The target is the flagellar protein FlgN from Candidatus Fermentithermobacillaceae bacterium: MTEKTLSFLLREIGSAIDRLIELAEQKTEVIVSGDVTGLNEIVAKEDDVSRSLAALEEERTRLAGPKAEASPEIETLRNSLREKAEKMRVLNERNQELLRQGLKLVEFELKLLMPQPSYKGAPAQGPVLFDHKV

The starting antibody Fv, numbered sequentially along its heavy (H:) and light (L:) chains, is: VH: EVHLVESGGALVKPGGSLKLSCAASGFLLFPYDMSWVRQTPDKRLEWVATIADFGDDTYYPDSVKGQFTISRDNAKNTLYLQMSSLKSEDTAMYYCSIQNGYPMAYWGQGTSVTVSS VL: DVLMTQTPLSLPVSLGDQASISCKSSQSLLDDGGNNGLEWYLQKPGQSPKLLVYKVSNRASGVPDRFSGSGSGTDFTLKISRVEAEDLGTYYCFQSVDFLSAFGGGTKLEIK

Predicted structure:
């Protein structure tokens, strides 16, 4: 029961990270195109998925204990999560750099303030798992 | 950008206790090994604790075994160091870091602990 | 525990000099896969340590190619082919065999 339940939670965590990866890829497109409304929508979805991920991780931690015998299946799932987390980290760094470049362009032109409700004034309040500051 | 912020450092008397925190942002902590490293006033770096990814195992050098306890709360993306029975030789700057893994090593700015009467 | 010994403790240089720092371990750092888990870190004044080299000879992202690491088993070397002002600070070697980590004592690279 414990290993079956742990395997299920690890798969659910993997699915949540896959969703975050998909959102990060969509985020690249809206940053490049300057779609502020689309960016705000993606950030809201990221917040929802991040809360779900935190709940899954909390449940996984309750099941965790000193483990002398992680099955090959559990270790395979853990390796998959490591790969997904690294991919997510790389995508987030890329998106942060793109946002930084976009903000420099806007400041240089000194024209219109771009509306970014969640990011107004740079110090946006984001989920603990992701840095929304530029 | 990956960012680690330590907090909880203070001036404490010998025999006292203190809990340090390290908040992470910009990445998911749970698939990475995390460590506490201290830098003493003479600038030596000393490893003091590691917690394996997913929180399964903890490791300590003999010098602090039984005195320090490393833990993590992955849902809050936070690492902790519980210190007890503090001695003057525990005076140091305490850093959290990601070590022993992929080619990324992130260090926080450190939090200062002083043990003095 | 594995003891890591760095030499020299202080290395005064002129800009443009070659510098060489030695790190010796009390035990072999080869793992079962034939890899040495030796890393080099630089701490500049007022900053946290930063990774320079991992697995003996692999430079971390953004580290200039004037830094090179070499060695195997118990004897390791970091070389800087042409020291620049931004290279000044304290260098530490580090190993983490089976989660049992240790730093060297440090080498301060400073201007003559």
């Amino acid at each position: 029961m414990t290993e079956k339940t742990l395997s299920f939670l690890l798969r659910e965590i993997g699915s949540a990270i896959d969703r975050l990866i998909e959102l990060a890829e969509q985020k690249t497109e809206v940053i490049v195109s300057g779609d502020v409304t689309g960016l705000n929508e993606i950030v809201a979805k990221e917040d929802d998925v991040s809360r779900s991920l935190a709940a899954l991780e909390e449940e996984r931690t309750r099941l965790a204990g000193p483990k002398a015998e992680a099955s090959p299946e559990i270790e395979t799932l853990r390796n998959s999560l490591r790969e997904k987390a690294e991919k997510m980290r790389v995508l987030n760094e890329r998106n942060q750099e793109l946002l930084r470049q976009g903000l420099k362009l806007v400041e240089f032109e000194l024209k219109l303030l771009m509306p970014q409700p969640s990011y107004k004034g740079a110090p946006a309040q984001g989920p603990v798992l992701f840095d929304h500051k530029v | 950008e990956v960012h680690l912020v330590e907090s909880g450092g203070a001036l404490v008397k010998p025999g006292g206790s203190l809990k340090l925190s390290c908040a992470a942002s910009g990445f998911l902590l749970f698939p990475y090994d995390m460590s506490w490293v201290r830098q003493t006033p003479d600038k030596r770096l000393e490893w003091v604790a590691t917690i394996a990814d997913f929180g399964d195992d903890t490791y300590y050098p003999d010098s602090v075994k039984g005195q320090f306890t490393i833990s993590r709360d992955n849902a809050k993306n936070t690492l902790y160091l519980q210190m007890s029975s503090l001695k003057s030789e525990d005076t140091a700057m305490y850093y959290c870091s990601i070590q022993n893994g992929y080619p990324m090593a992130y260090w926080g700015q450190g939090t200062s602990v002083t043990v003095s009467s | 525990d594995v003891l890591m010994t760095q030499t020299p403790l202080s290395l005064p240089v002129s800009l443009g000099d070659q510098a060489s720092i030695s790190c010796k371990s009390s035990q072999s750092l080869l793992d079962d896969g034939g890899n040495n888990g030796l890393e080099w870190y630089l701490q500049k004044p007022g900053q946290s340590p930063k990774l320079l080299v991992y697995k003996v000879s692999n430079r971390a992202s953004g580290v200039p190619d004037r830094f090179s690491g070499s060695g195997s088993g118990t004897d390791f070397t970091l070389k800087i082919s042409r020291v620049e002002a931004e290279d000044l600070g304290t260098y530490y070697c580090f190993q983490s065999v089976d989660f049992l980590s240790a730093f060297g004592g440090g080498t301060k690279l400073e201007i003559k």

All structures and binding outcomes here are computer predictions, not measurements.

## Candidate 1

With H:G55S in CDR-H2, H:N100D in CDR-H3 and L:G33S in CDR-L1, the antibody is predicted to bind more weakly than the starting design, the initial reference. None of the original residues makes steady contact with FlgN, and the candidate cannot be placed reliably, so contacts do not explain the loss.

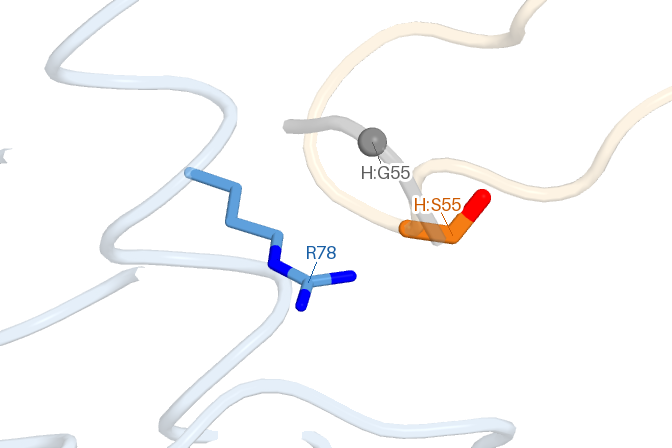
H:G55S near target R78, overlaid on the reference pose, with old side chains gray, new ones orange and target residues blue. The close-ups each come from a single predicted structure, whose polar contacts are dashed; some don't hold up in repeat predictions, and the text doesn't count them.

## Candidate 2

H:G26A and H:L28P in CDR-H1, together with H:G55S, give a design that is predicted to bind more tightly and becomes the reference. The antibody shifts on the target's helices. H:A26 forms a backbone hydrogen bond to N92, which the glycine only grazed (unprefixed residues are always the target's). H:P28 rests against A85 and M88, whereas the leucine lay against I17 and L53, and H:S55 brushes G65 and P66.

H:P31 gains a backbone hydrogen bond to R82, while H:D56 loses its salt bridge to R78. Proline stiffens loops and may favor this new seating, though no change is tested alone.

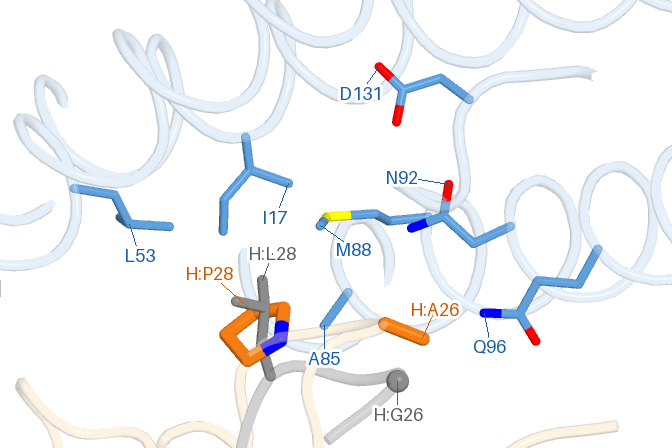
H:L28P and H:G26A with target I17, L53, A85, M88 and N92.

## Candidate 3

This candidate carries H:F30Y, H:F54W and H:Y106F, one in each heavy-chain CDR, and is predicted to bind much more weakly. No dependable pose emerges. In the reference, H:F30 lies against I13 and E57, H:F54 nestles among L10, R60, R78 and L81, and H:Y106 hydrogen-bonds to R89. The changes keep every position aromatic, but may crowd the phenylalanine sites while removing the tyrosine's hydroxyl.

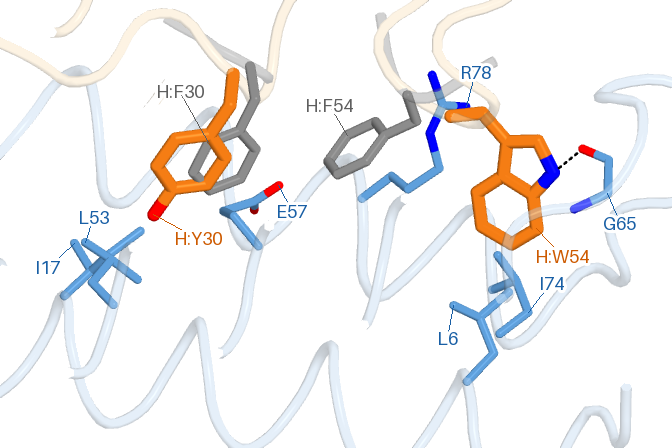
H:F54W and H:F30Y with target I17, L53, E57 and R78.

## Candidate 4

Combining H:P31M, H:S55I and the CDR-H3 change H:M104E weakens predicted binding. H:M31 reaches I17, A85 and M88 in place of the proline's L81 and R82, and H:I55 leans on R78. The pose moves, costing H:A26 its bond to N92 and H:F27 its contact with R89. H:E104 also brings negative charge close to E93, where the methionine was neutral, and repulsion may add to the penalty.

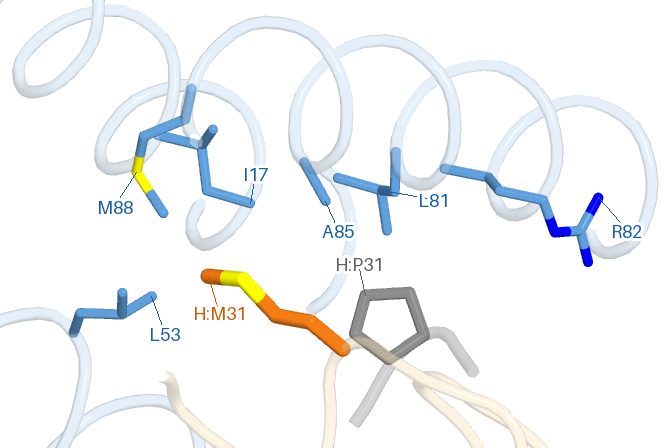
H:P31M with target I17, L81, R82, A85 and M88.

## Candidate 5

Much weaker binding is predicted for H:F27Y, H:Y32R, H:S55N and H:G101L together. The reference sets two CDR-H1 rings against arginines, H:F27 on R89 and H:Y32 on R82, while H:S55 is peripheral and H:G101, in CDR-H3, has no steady partner. An arginine at H:32 could repel R82, but the candidate's position is too uncertain to confirm this.

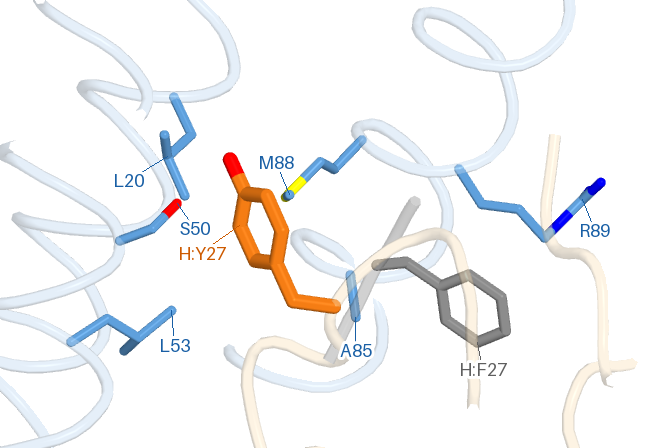
H:F27Y overlaid on the reference pose, with target A85, M88 and R89.

## Candidate 6

The changes H:F27L, H:S55T, H:G101L and H:Y106M lead to far weaker predicted binding, with no credible placement. Both rings that flank R89 in the reference, H:F27 and H:Y106, are gone. Leucine and methionine remain hydrophobic but offer neither a flat face nor a hydroxyl to the arginine, which may account for the drop.

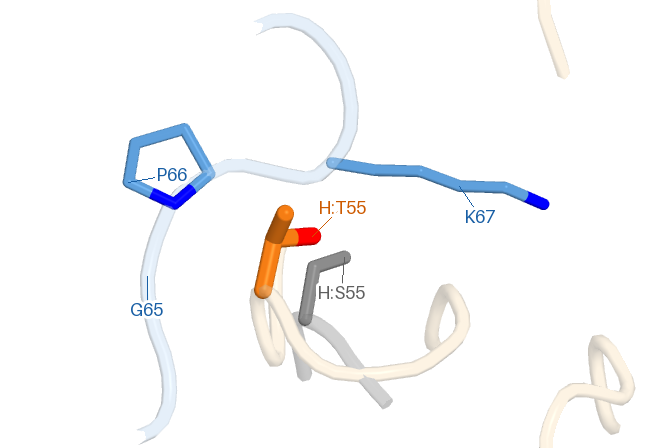
H:S55T overlaid on the reference pose, with target G65, P66 and K67.

## Candidate 7

A design bearing H:F30R, H:D57N and H:Y106F is predicted to bind far more weakly, and its pose is unresolved. H:D57, in CDR-H2, only skirts P66 and K67, so the other changes are likelier causes. Arginine might pair with E57 but would suit the nonpolar I13 poorly, and phenylalanine cannot keep the tyrosine's hydrogen bond to R89.

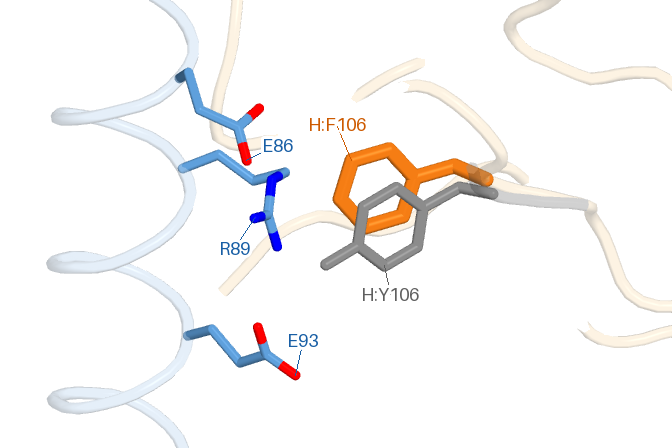
H:Y106F overlaid on the reference pose, with target E86, R89 and E93.

## Candidate 8

Introducing H:P28L, H:P31F and H:N100I sharply weakens predicted binding. The reference prolines fit against the helix bearing L81, R82, A85 and M88, with H:N100 just reaching R82. Leucine occupies H:28 in the starting design, so it is tolerable in some settings. Added bulk at H:31 may be the difficulty, although no reliable pose is available to show it.

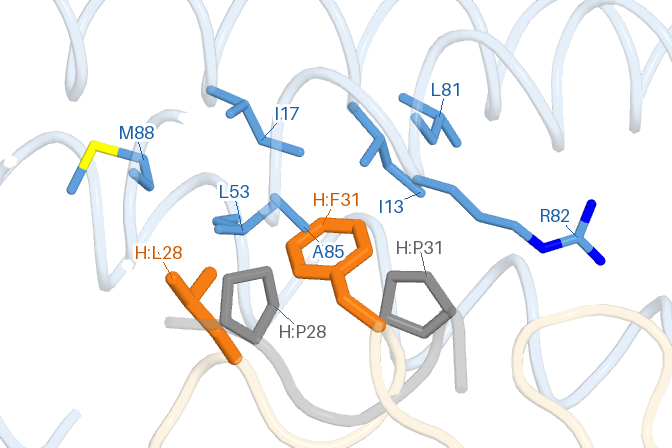
H:P31F and H:P28L with target L81, R82, A85 and M88.

## Candidate 9

With H:D33Q in CDR-H1, H:F54Y and H:Y106W, the antibody is expected to bind much more weakly and finds no settled position. H:D33 has only a glancing contact with K67. The other changes may matter more, since one adds a polar hydroxyl to the ring beside L10 and L81 and the other reshapes the partner of R89.

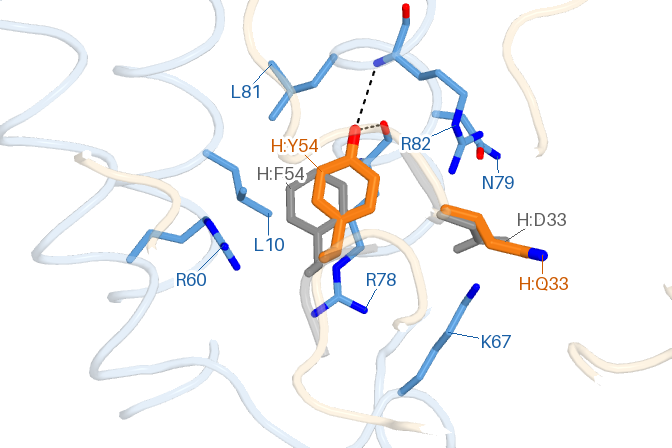
H:F54Y and H:D33Q with target L10, R60, K67, R78 and L81.

## Candidate 10

H:P31Y, H:Y32A, H:N100D and H:G101H yield a candidate predicted to bind more weakly. H:Y31 hydrogen-bonds to E57 instead of sitting against L81 and R82, and H:A32 gives up the tyrosine's contacts with R82 and A85. H:D100 forms a salt bridge to R89 but lies near the like-charged E86, while H:H101 finds no partner. As the pose shifts, H:P28 leaves A85 and M88 and H:F30 leaves I13. The new contacts apparently do not repay the lost packing.

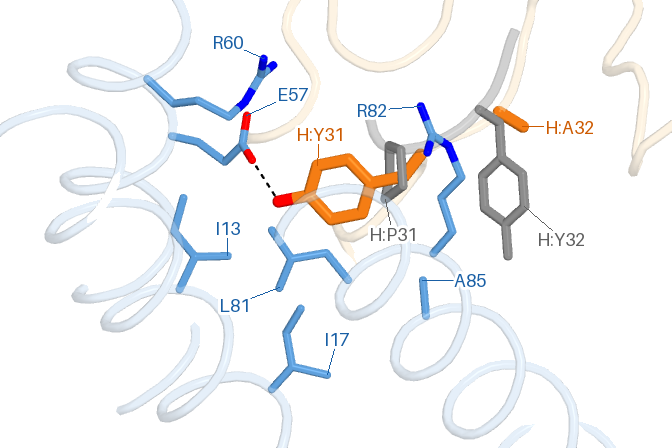
H:P31Y and H:Y32A with target E57, L81, R82 and A85.

## Candidate 11

For the pair H:F27R and H:Y106W, predicted binding is far weaker. The candidate cannot be positioned with confidence, but both original residues contact R89. Putting a positive charge beside that arginine while replacing its hydrogen-bond partner plausibly disrupts the site, and either change could be responsible.

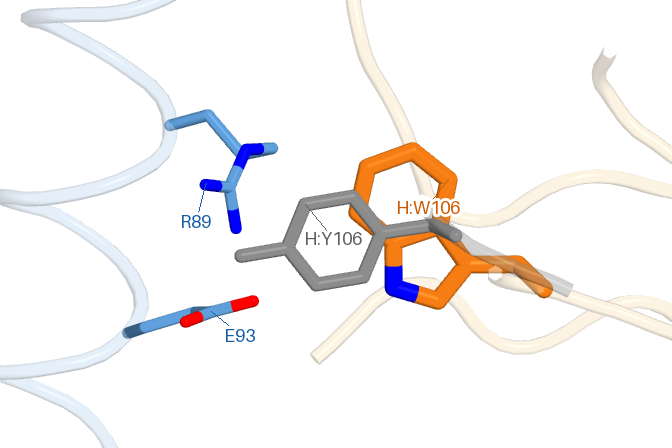
H:Y106W with target R89 and E93.

## Candidate 12

Together, H:F30Y, H:D53G, H:D57L and H:G101K are predicted to weaken binding greatly, leaving no trustworthy pose. In the reference, H:D53 of CDR-H2 forms salt bridges with K67 and R82, which glycine cannot do. The set also removes the acidic H:D57 and adds a lysine, probably a poor match for this basic patch, and it alters the ring next to I13.

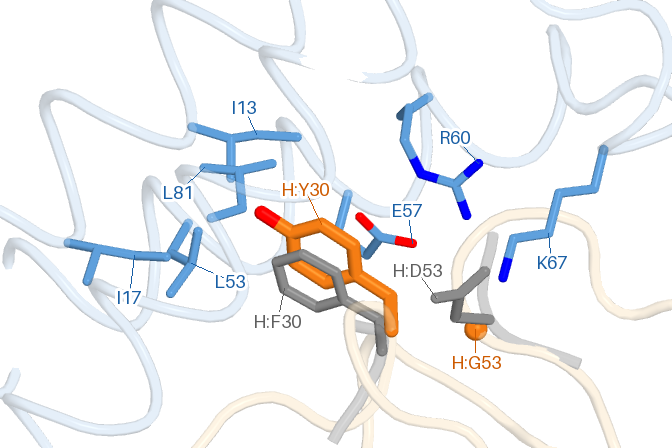
H:F30Y and H:D53G overlaid on the reference pose, with target I13, E57 and K67.

## Candidate 13

The design with H:A26H and H:F54M is predicted to bind more weakly. H:H26 hydrogen-bonds to Q96, replacing the alanine's backbone bond to N92. H:M54 keeps the backbone bond to R60 and still meets L10 and R78, but no longer packs against L81. A slim, flexible side chain may fill this site less well than a ring, though the histidine could share the cost.

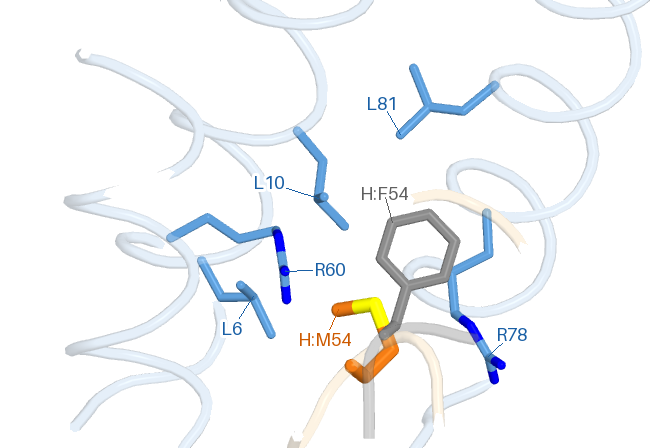
H:F54M with target L10, R60, R78 and L81.

## Candidate 14

Pairing H:D56R in CDR-H2 with H:G101D produces tighter predicted binding, and this candidate becomes the reference. The aspartate at H:56 merely grazed T61, whereas the longer arginine forms a salt bridge to E75 and lies along R78 despite their like charges. H:D101 has no steady target contact. The arginine's reach is the more visible explanation, but an indirect effect of H:D101 remains possible.

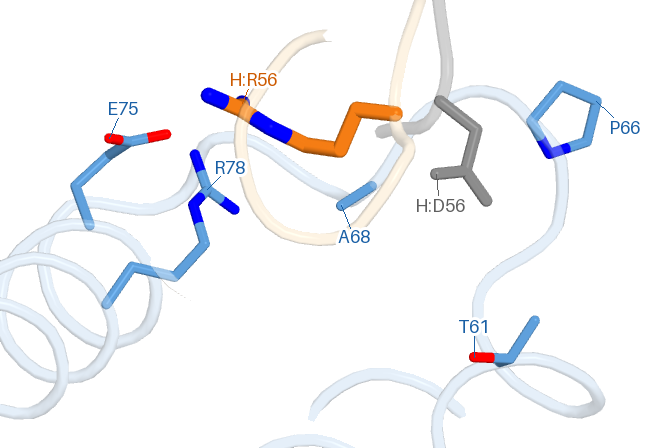
H:D56R with target T61, E75 and R78.

## Candidate 15

When H:F27I, H:F30R, H:D53N and H:R56N are combined, the antibody is predicted to bind much more weakly. Its placement is unreliable, so the explanation rests on what is removed: the ring on R89, the ring against I13, L53 and E57, and the salt bridges to R82 and E75. Asparagine can hydrogen-bond but supplies neither of the lost charges.

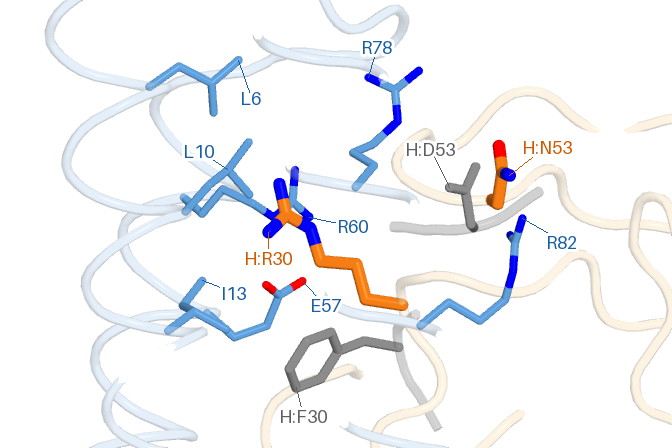
H:F30R and H:D53N overlaid on the reference pose, with target I13, E57 and R82.

## Candidate 16

Carrying H:P28V, H:P31V, H:M34T and H:Q99H, this candidate is predicted to bind more tightly and takes over as the reference. H:V28 contacts L53 and M88, where proline met A85 and M88. H:V31 packs against R82 and bonds to it through the backbone, letting go of L81, and H:Y32 gains contact with E86. Neither H:T34 in CDR-H1 nor H:H99 in CDR-H3 steadily touches the target.

Compact valines may suit these helical surfaces, although all four changes share the credit. The gain comes even though H:R56 loses its salt bridge to E75 and framework H:N74 loses its hydrogen bond to E57.

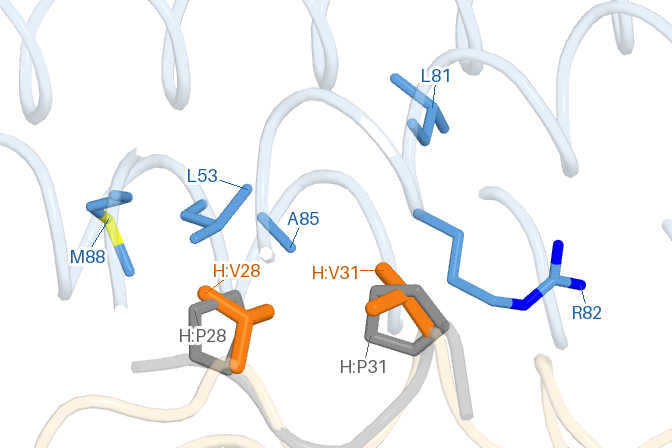
H:P31V and H:P28V with target L53, L81, R82, A85 and M88.

## Candidate 17

The set H:V31T, H:Y32D, H:R56M and H:Y106W is predicted to bind far more weakly, and no convincing pose forms. Threonine makes the contact with R82 more polar, methionine replaces the arginine lying against E69 and R78, and tryptophan again displaces the tyrosine at R89. Aspartate at H:32 loses the ring's packing and could repel E86, to which the tyrosine hydrogen-bonds.

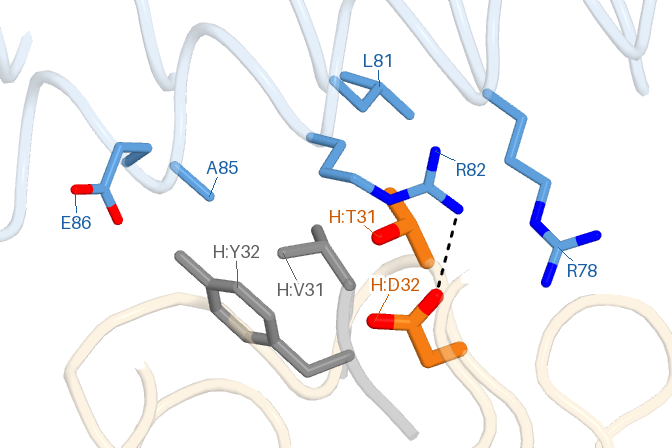
H:V31T and H:Y32D with target R82, A85 and E86.

## What the target favors

The best design is candidate 16, which retains H:G26A, H:L28V, H:P31V, H:M34T, H:G55S, H:D56R, H:Q99H and H:G101D. It is predicted to bind far more tightly than the starting antibody, with moderate confidence in its modelled interface.

Its sequences are: VH: EVHLVESGGALVKPGGSLKLSCAASAFVLFVYDTSWVRQTPDKRLEWVATIADFSRDTYYPDSVKGQFTISRDNAKNTLYLQMSSLKSEDTAMYYCSIHNDYPMAYWGQGTSVTVSS VL: DVLMTQTPLSLPVSLGDQASISCKSSQSLLDDGGNNGLEWYLQKPGQSPKLLVYKVSNRASGVPDRFSGSGSGTDFTLKISRVEAEDLGTYYCFQSVDFLSAFGGGTKLEIK

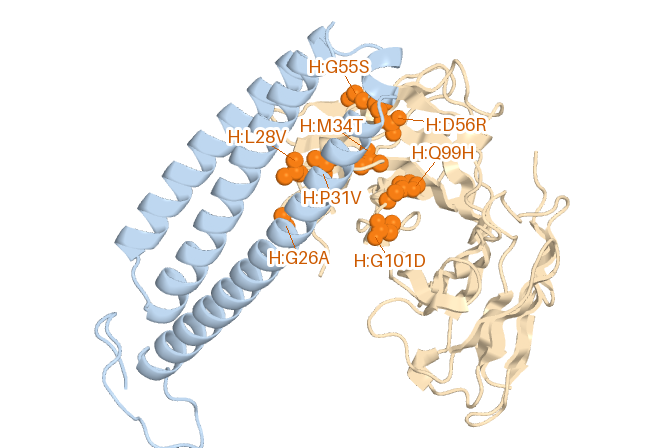
The final complex, with target pale blue, antibody pale orange and side chains that differ from the start as orange spheres.

The predictions favor a heavy-chain interface built on aromatic side chains: H:F30 against I13, L53 and E57, H:F54 among L10, R60, R78 and L81, H:Y32 along R82, A85 and E86, and H:F27 and H:Y106 at R89. Between them, compact nonpolar residues suit H:28 and H:31. Polar support comes from the acidic H:D53 at R82, H:N100 at E86 and framework H:H3 at E93 and Q96, while a long arginine at H:56 lies against E69 and R78.

The predictions disfavor bulk at H:31, loss of the charge at H:53, and like charges at H:27, H:32 or H:104. Every candidate that replaces one of the five aromatics fares worse, even with a similar ring. Because changes always come in groups, these preferences are inferences from recurring patterns.